Substitutions in a nanobody directed at a bacterial PIN domain nuclease

The target, a PIN domain nuclease from a Pseudomonadota toxin-antitoxin system, has the sequence: MKLLLDTHILIWWANGEDFPAAVADAIAAPDATVYVSIASLWEIVIKRSLGKLTFDLDFRELLERAGFILLPIEIRHLAVLEGLPPHHRDPFDRVLVAQALCDGLTFVSADRTMPRYGATLLPVHSS

The starting nanobody, numbered sequentially rather than by an antibody scheme, has the sequence: EVQLVESGGGLVQAGGSLRLSCVASGIDVGLYMMAWYRQPPGNERDWVATIFYKSISYADSVKGRFTVSRDNAKNTLYLQMNSLEPEDTATYYCWDFARKIWGQGTLVTVSS

This is the structural model for those sequences.
Amino acid sequence: MKLLLDTHILIWWANGEDFPAAVADAIAAPDATVYVSIASLWEIVIKRSLGKLTFDLDFRELLERAGFILLPIEIRHLAVLEGLPPHHRDPFDRVLVAQALCDGLTFVSADRTMPRYGATLLPVHSS
Amino acid sequence: EVQLVESGGGLVQAGGSLRLSCVASGIDVGLYMMAWYRQPPGNERDWVATIFYKSISYADSVKGRFTVSRDNAKNTLYLQMNSLEPEDTATYYCWDFARKIWGQGTLVTVSS
Repeated sequence: MKLLLDTHILIWWANGEDFPAAVADAIAAPDATVYVSIASLWEIVIKRSLGKLTFDLDFRELLERAGFILLPIEIRHLAVLEGLPPHHRDPFDRVLVAQALCDGLTFVSADRTMPRYGATLLPVHSS
Repeated sequence: EVQLVESGGGLVQAGGSLRLSCVASGIDVGLYMMAWYRQPPGNERDWVATIFYKSISYADSVKGRFTVSRDNAKNTLYLQMNSLEPEDTATYYCWDFARKIWGQGTLVTVSS
């Protein structure tokens, strides 16, 4: 299964905060391929520079030590992004959705608005 | 080369406790993403817990009963298992995410 992590999931995990066991199980699956978008790292840098979050890990070490694959932004992703309906105003979230749709990735997020874009969402809450 | 060796398994009565060890070589357990898995007899491997940096996560079935810890001086990952139940009977493995390497496993048998 090819997963794309939401920025908040990545921050929660890196900072030792509690997060849903279903997310930890999915990331830990031996057949999972876990992607982290450059857009998420960009968002972390901005929020950190504004004093709005702490993120102590070096990004390269994070990716290597967790076995995550960096997903760059490509022109094909931007084409999908341009056509997204206006459910979100956050440019980082819109890029992540566009990448998940374009590359057929399962999106790992607690944000329930993501299905409105038609992205496949990993169920991280019991309902 | 990375090697993981589990130990500490055995026979224990329901309600009892065991501590499993995973001794690593070739990686630093304090820095790398590691997990505990278990394989019940005749079944597939199930996730138990994951540790990376400050984050520790548990499967719902073991939360509150099992605790992951590490001793960086001994390069060892531990699984403290309390309030053991017969369904906890399994071979327990440690896992390295980055290198996709399993240990050889240690058998835990919980009798009723």

The site is largely helical. It combines the target's hydrophobic Trp13, Ile27, Leu62 and Ala66 with small alanines at 21, 24 and 28, the charged Glu64 and Arg65, and loops bearing Phe19, Pro30 and Leu57. The nanobody meets it with all three CDRs and the framework residues Tyr37, Trp47 and Trp102. All structures and binding changes described here are computed, not measured.

The first trial combines Tyr53 to Arg with Ser57 to Ala in CDR2, and predicted affinity improves over the starting design. Arg53 keeps the tyrosine's packing against the target's Leu57 and adds a salt bridge to its Asp56, while position 57 remains peripheral. The charge pairing is a plausible cause, but neither substitution is tested alone. Both enter the working design.

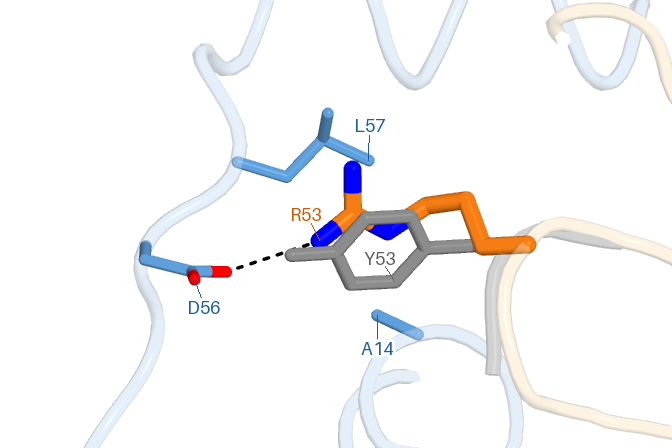
Tyr53 to Arg beside the target's Ala14, Asp56 and Leu57, with the old side chain gray, the new one orange and target residues blue. Each close-up shows one of several predicted models, with close polar atoms joined by dashes; the text counts only contacts that most of the models share.

With Tyr32 to Asn in place in CDR1, predicted binding rises sharply. The tyrosine lay against the target's Arg65 and hydrogen-bonded to Glu64, whereas the shorter asparagine hydrogen-bonds to Arg65. In CDR2, Thr50 gains contact with the target's Phe19 and Ser55 with the backbone of Glu17, so the benefit may come from a broader resettling of the interface. Asn32 is carried forward.

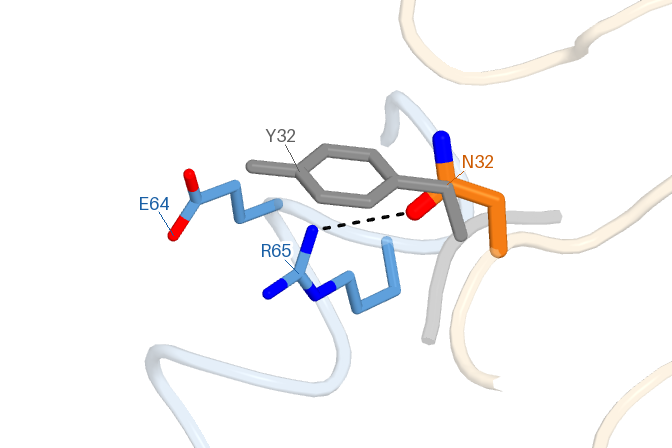
Tyr32 to Asn, with the target's Glu64 and Arg65.

For Phe97 to Ile in CDR3, modelled binding improves. The ring touched the target's Ile27, Ala28 and Ala66, and isoleucine retains only Ala28. However, the binder's Thr50 and Trp95 gain hydrogen bonds to the backbone of Ala24 and Ala28, respectively, suggesting that a smaller side chain lets its neighbours seat better. Ile97 joins the working design.

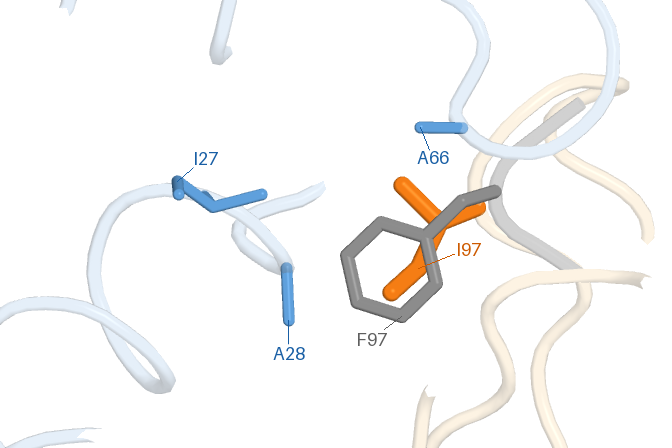
Phe97 to Ile, with the target's Ile27, Ala28 and Ala66.

In silico, the affinity of the Met33 to Trp variant declines steeply relative to the working design. Methionine packs against the target's Trp13, Ile27 and Ala66 and shares a main-chain hydrogen bond with Arg65. Tryptophan also reaches Phe19 and Phe68, but both that bond and the neighbouring one from Asn32 disappear. The rigid indole probably displaces CDR1, and Met33 is kept.

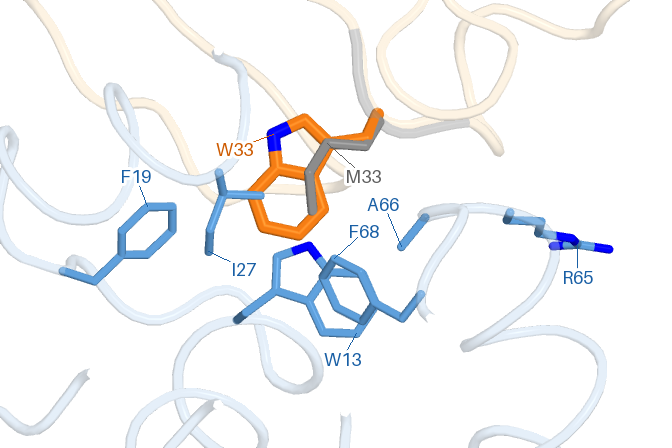
Met33 to Trp among the target's Trp13, Phe19, Ile27, Arg65, Ala66 and Phe68.

With Ala98 to Tyr in CDR3, predicted binding falls sharply. Alanine only grazes the target from Glu64 to Gly67. Tyrosine packs against Glu64, but the binder's Ser55 and Lys100 lose their hydrogen bonds to the backbone of Glu17 and Ala29. There seems to be too little room for a ring without shifting the binder, so Ala98 stays.

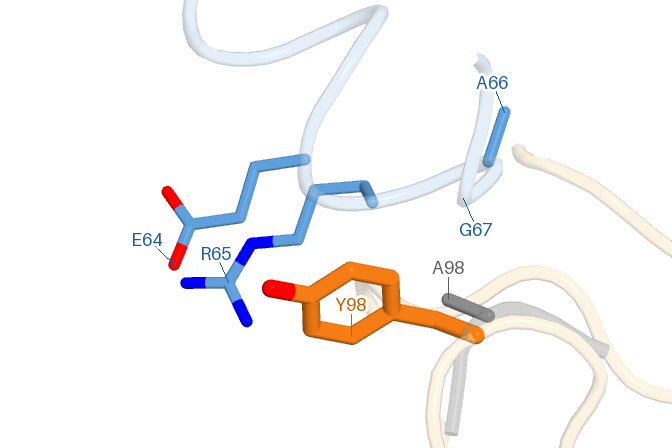
Ala98 to Tyr, with target residues Glu64 through Gly67.

As for Leu31 to Gly in CDR1, modelled binding is essentially unaffected. Leucine's packing against the target's Arg65 dwindles to a slight touch, and Asn32 loses its hydrogen bond to the same residue. Neither contact appears indispensable, which also suggests that this bond alone does not explain the earlier gain from Asn32. The working design retains Leu31.

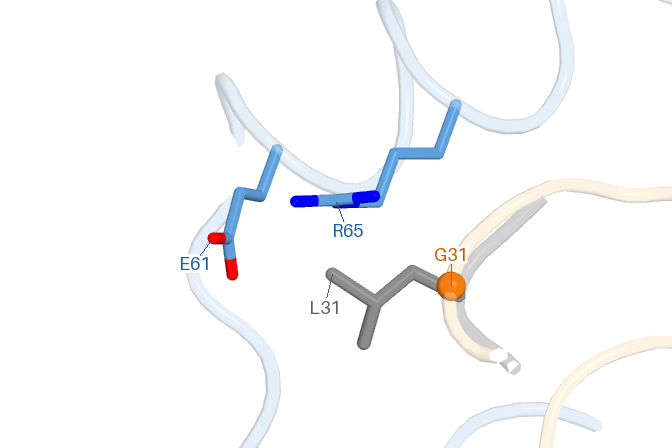
Leu31 to Gly, with the target's Glu61 and Arg65.

The next trial pairs Trp95 to Phe with Ile97 to Val, and computed affinity is on par with the working design. Phe95 still lies against the target's Pro30 but, lacking an indole NH, gives up the hydrogen bond to the Ala28 backbone. Val97 keeps its contact with Ala28. Preserved nonpolar packing may be enough here, although opposing effects could cancel. Neither substitution is adopted.

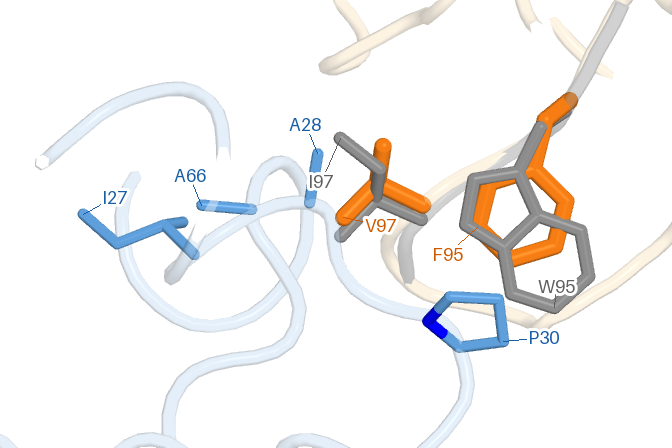
Trp95 to Phe and Ile97 to Val, with the target's Ile27, Ala28, Pro30 and Ala66.

With Tyr58 to Phe in CDR2, predicted binding stays level. Either ring only brushes the target's Ala21, so the hydroxyl appears to contribute little. Tyr58 remains.

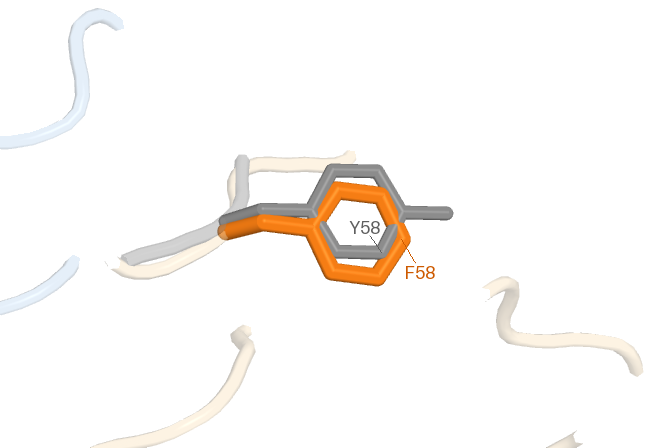
Tyr58 to Phe, with no target residue near enough to be drawn.

When Arg53 to Gln is combined with Lys100 to Val, modelled binding suffers severely. In the working design, Arg53 rests against the target's Leu57, and Lys100 in CDR3 hydrogen-bonds to the backbone of Ala29 and Ala32. The variant cannot be placed reliably on the target, so its contacts are unknown. Valine's side chain cannot donate hydrogen bonds, and two positive charges are removed, but the loss cannot be assigned to either substitution. Both are rejected.

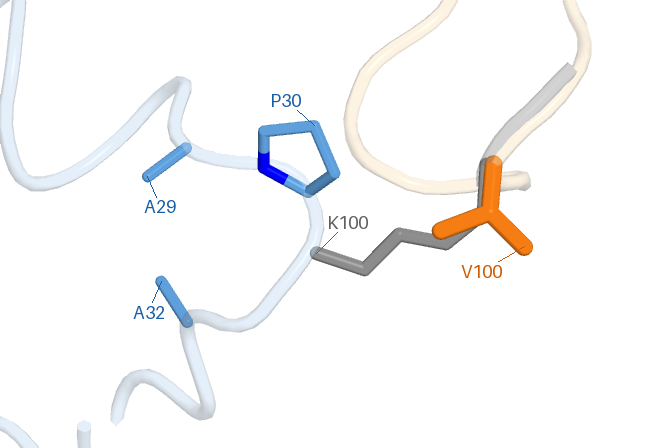
Lys100 to Val, with the variant laid onto the earlier design's pose beside the target's Ala29, Pro30 and Ala32.

In silico, Ser55 to His in CDR2 lowers affinity far below that of the working design. Serine hydrogen-bonds to the backbone of the target's Glu17 and sits against Phe19. Histidine trades both for contact with Gly16, and the binder's Ala57 also loses Phe19. This close approach to the target loop probably requires a small polar residue, and Ser55 is kept.

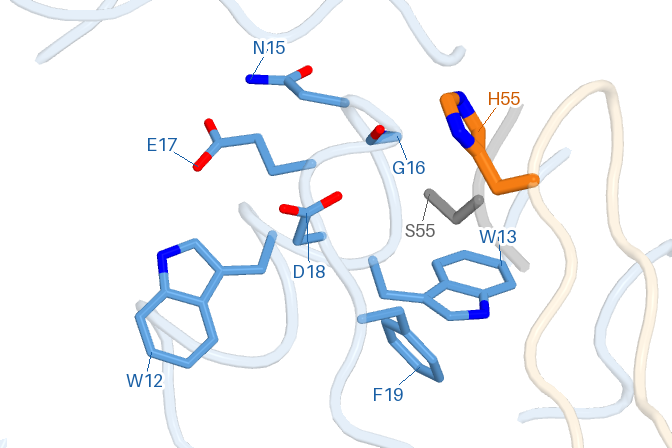
Ser55 to His, with the target's Trp12, Trp13 and Asn15 through Phe19.

With Arg53 to Val and Ser55 to His together, predicted binding falls steeply. Valine makes no lasting contact where arginine reached the target's Leu57. Histidine now touches Gly16, Asp18 and Phe19 but again lacks the bond to Glu17, and the binder's Asn32 and Met33 lose their bonds to Arg65. Since His55 alone is already very damaging in the model, the cost of Val53 is unclear. Neither is retained.

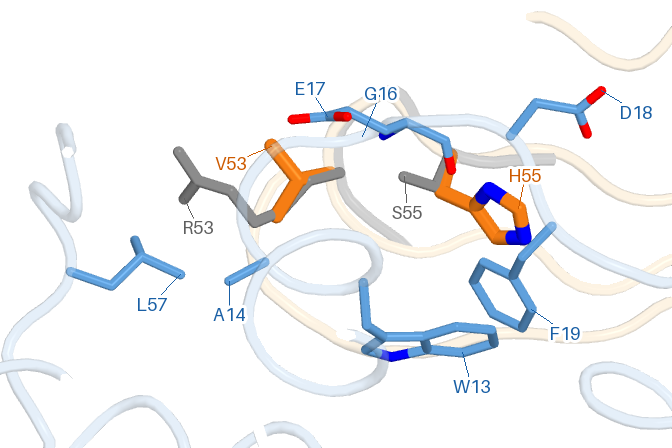
Arg53 to Val and Ser55 to His, with target residues including Gly16 through Phe19 and Leu57.

For Phe52 to Gln in CDR2, modelled binding suffers. Phenylalanine spans the target's Trp13, Leu62 and Arg65. Glutamine touches Trp13 and Phe19 and hydrogen-bonds to the Trp13 backbone, but lets go of Leu62 and Arg65. A new polar bond apparently cannot replace the ring's packing, and Phe52 stays.

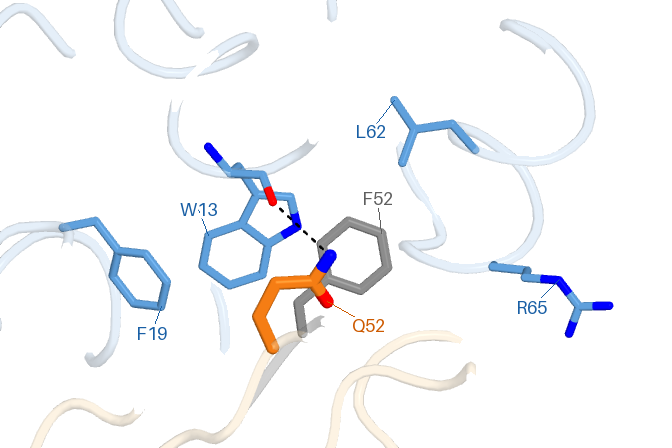
Phe52 to Gln, with the target's Trp13, Phe19, Leu62 and Arg65.

The computed affinity of the Phe52 to Gly variant declines relative to the working design. Only a faint contact with the target's Trp13 survives. Both replacements abandon Leu62 and Arg65, which suggests that this patch needs a large nonpolar side chain. Glycine is not adopted.

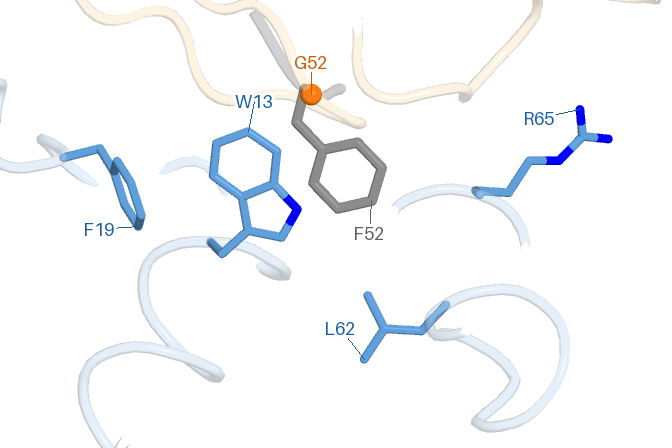
Phe52 to Gly, with the target's Trp13, Phe19, Leu62 and Arg65.

With Ala98 to Gly, predicted binding stays level. Glycine still skims the target's Ala66 and Gly67, and the binder's Arg99 gains a hydrogen bond to the Glu64 backbone without evident benefit. Taken with the tyrosine result, this suggests that position 98 mainly needs to be small. Ala98 remains.

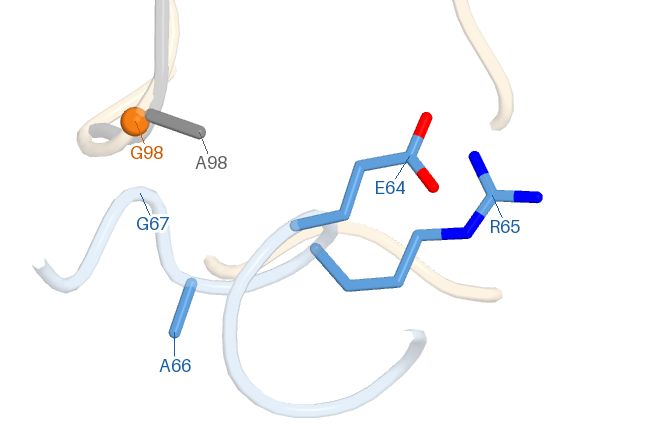
Ala98 to Gly, with target residues Glu64 through Gly67.

On replacing Tyr58 with Asn, modelled binding is essentially unaffected. Asparagine, like tyrosine, scarcely reaches the target's Ala21, so the ring seems dispensable. The working design is unchanged.

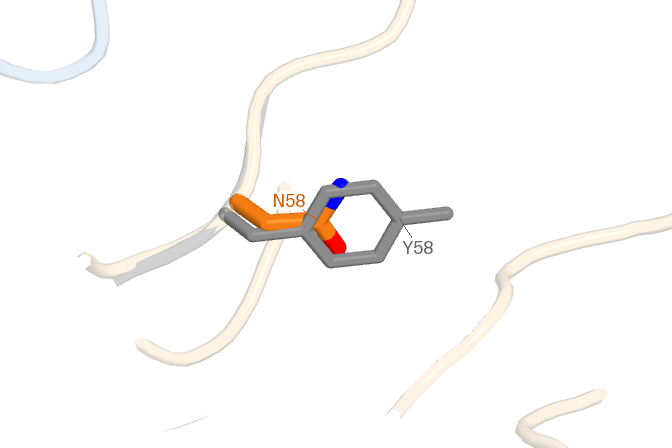
Tyr58 to Asn, with no target residue close enough to show.

In silico, the Tyr58 to Lys variant is on par with the working design in affinity. Lysine makes the same marginal contact with the target's Ala21. Tolerance of aromatic, polar and charged residues fits a position at the edge of the interface, and Tyr58 is kept.

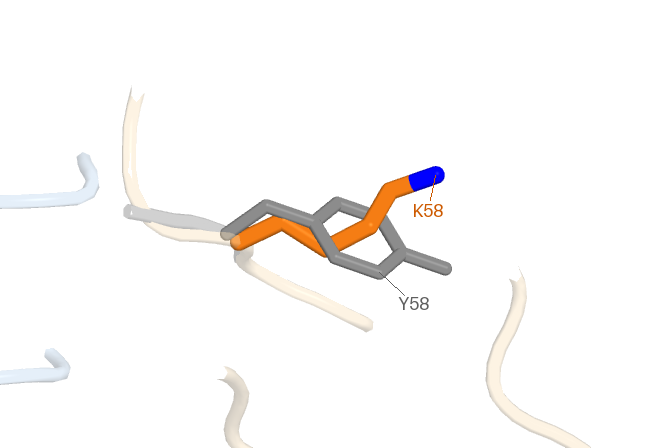
Tyr58 to Lys, with no target residue within drawing range.

The best design overall carries Tyr32 to Asn, Tyr53 to Arg, Ser57 to Ala and Phe97 to Ile. It is predicted to bind far better than the starting nanobody, with a confidently modelled interface. Its sequence is: EVQLVESGGGLVQAGGSLRLSCVASGIDVGLNMMAWYRQPPGNERDWVATIFRKSIAYADSVKGRFTVSRDNAKNTLYLQMNSLEPEDTATYYCWDIARKIWGQGTLVTVSS

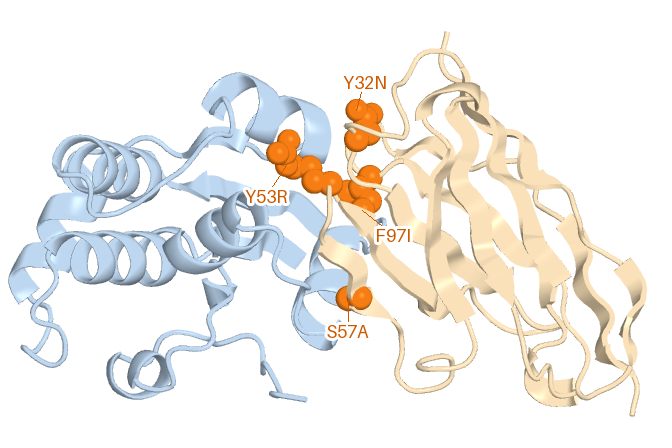
The final complex, with the target pale blue, the binder pale orange and side chains that differ from the start as orange spheres.

The predictions favor a binder that covers the target's hydrophobic patch around Trp13 with flexible Met33 and aromatic Phe52, while Met33 keeps its main-chain bond to Arg65. They prefer asparagine to tyrosine at binder position 32, and a branched aliphatic residue at 97 against the target's Ala28. Small, polar Ser55 suits the Glu17 loop, and position 98 suits alanine or glycine. Arg53, Ala57 and Lys100 are worth retaining, although their separate contributions are unresolved and the salt bridge to the target's Asp56 is absent from the final model. Trp47 and Trp102 pack against the target but are untested, whereas positions 31 and 58 tolerate the changes tried. The predictions disfavor bulky rings at 33, 55 and 98 and the loss of the ring at 52, and extra contacts offer no advantage when they come at the cost of the binder's overall fit.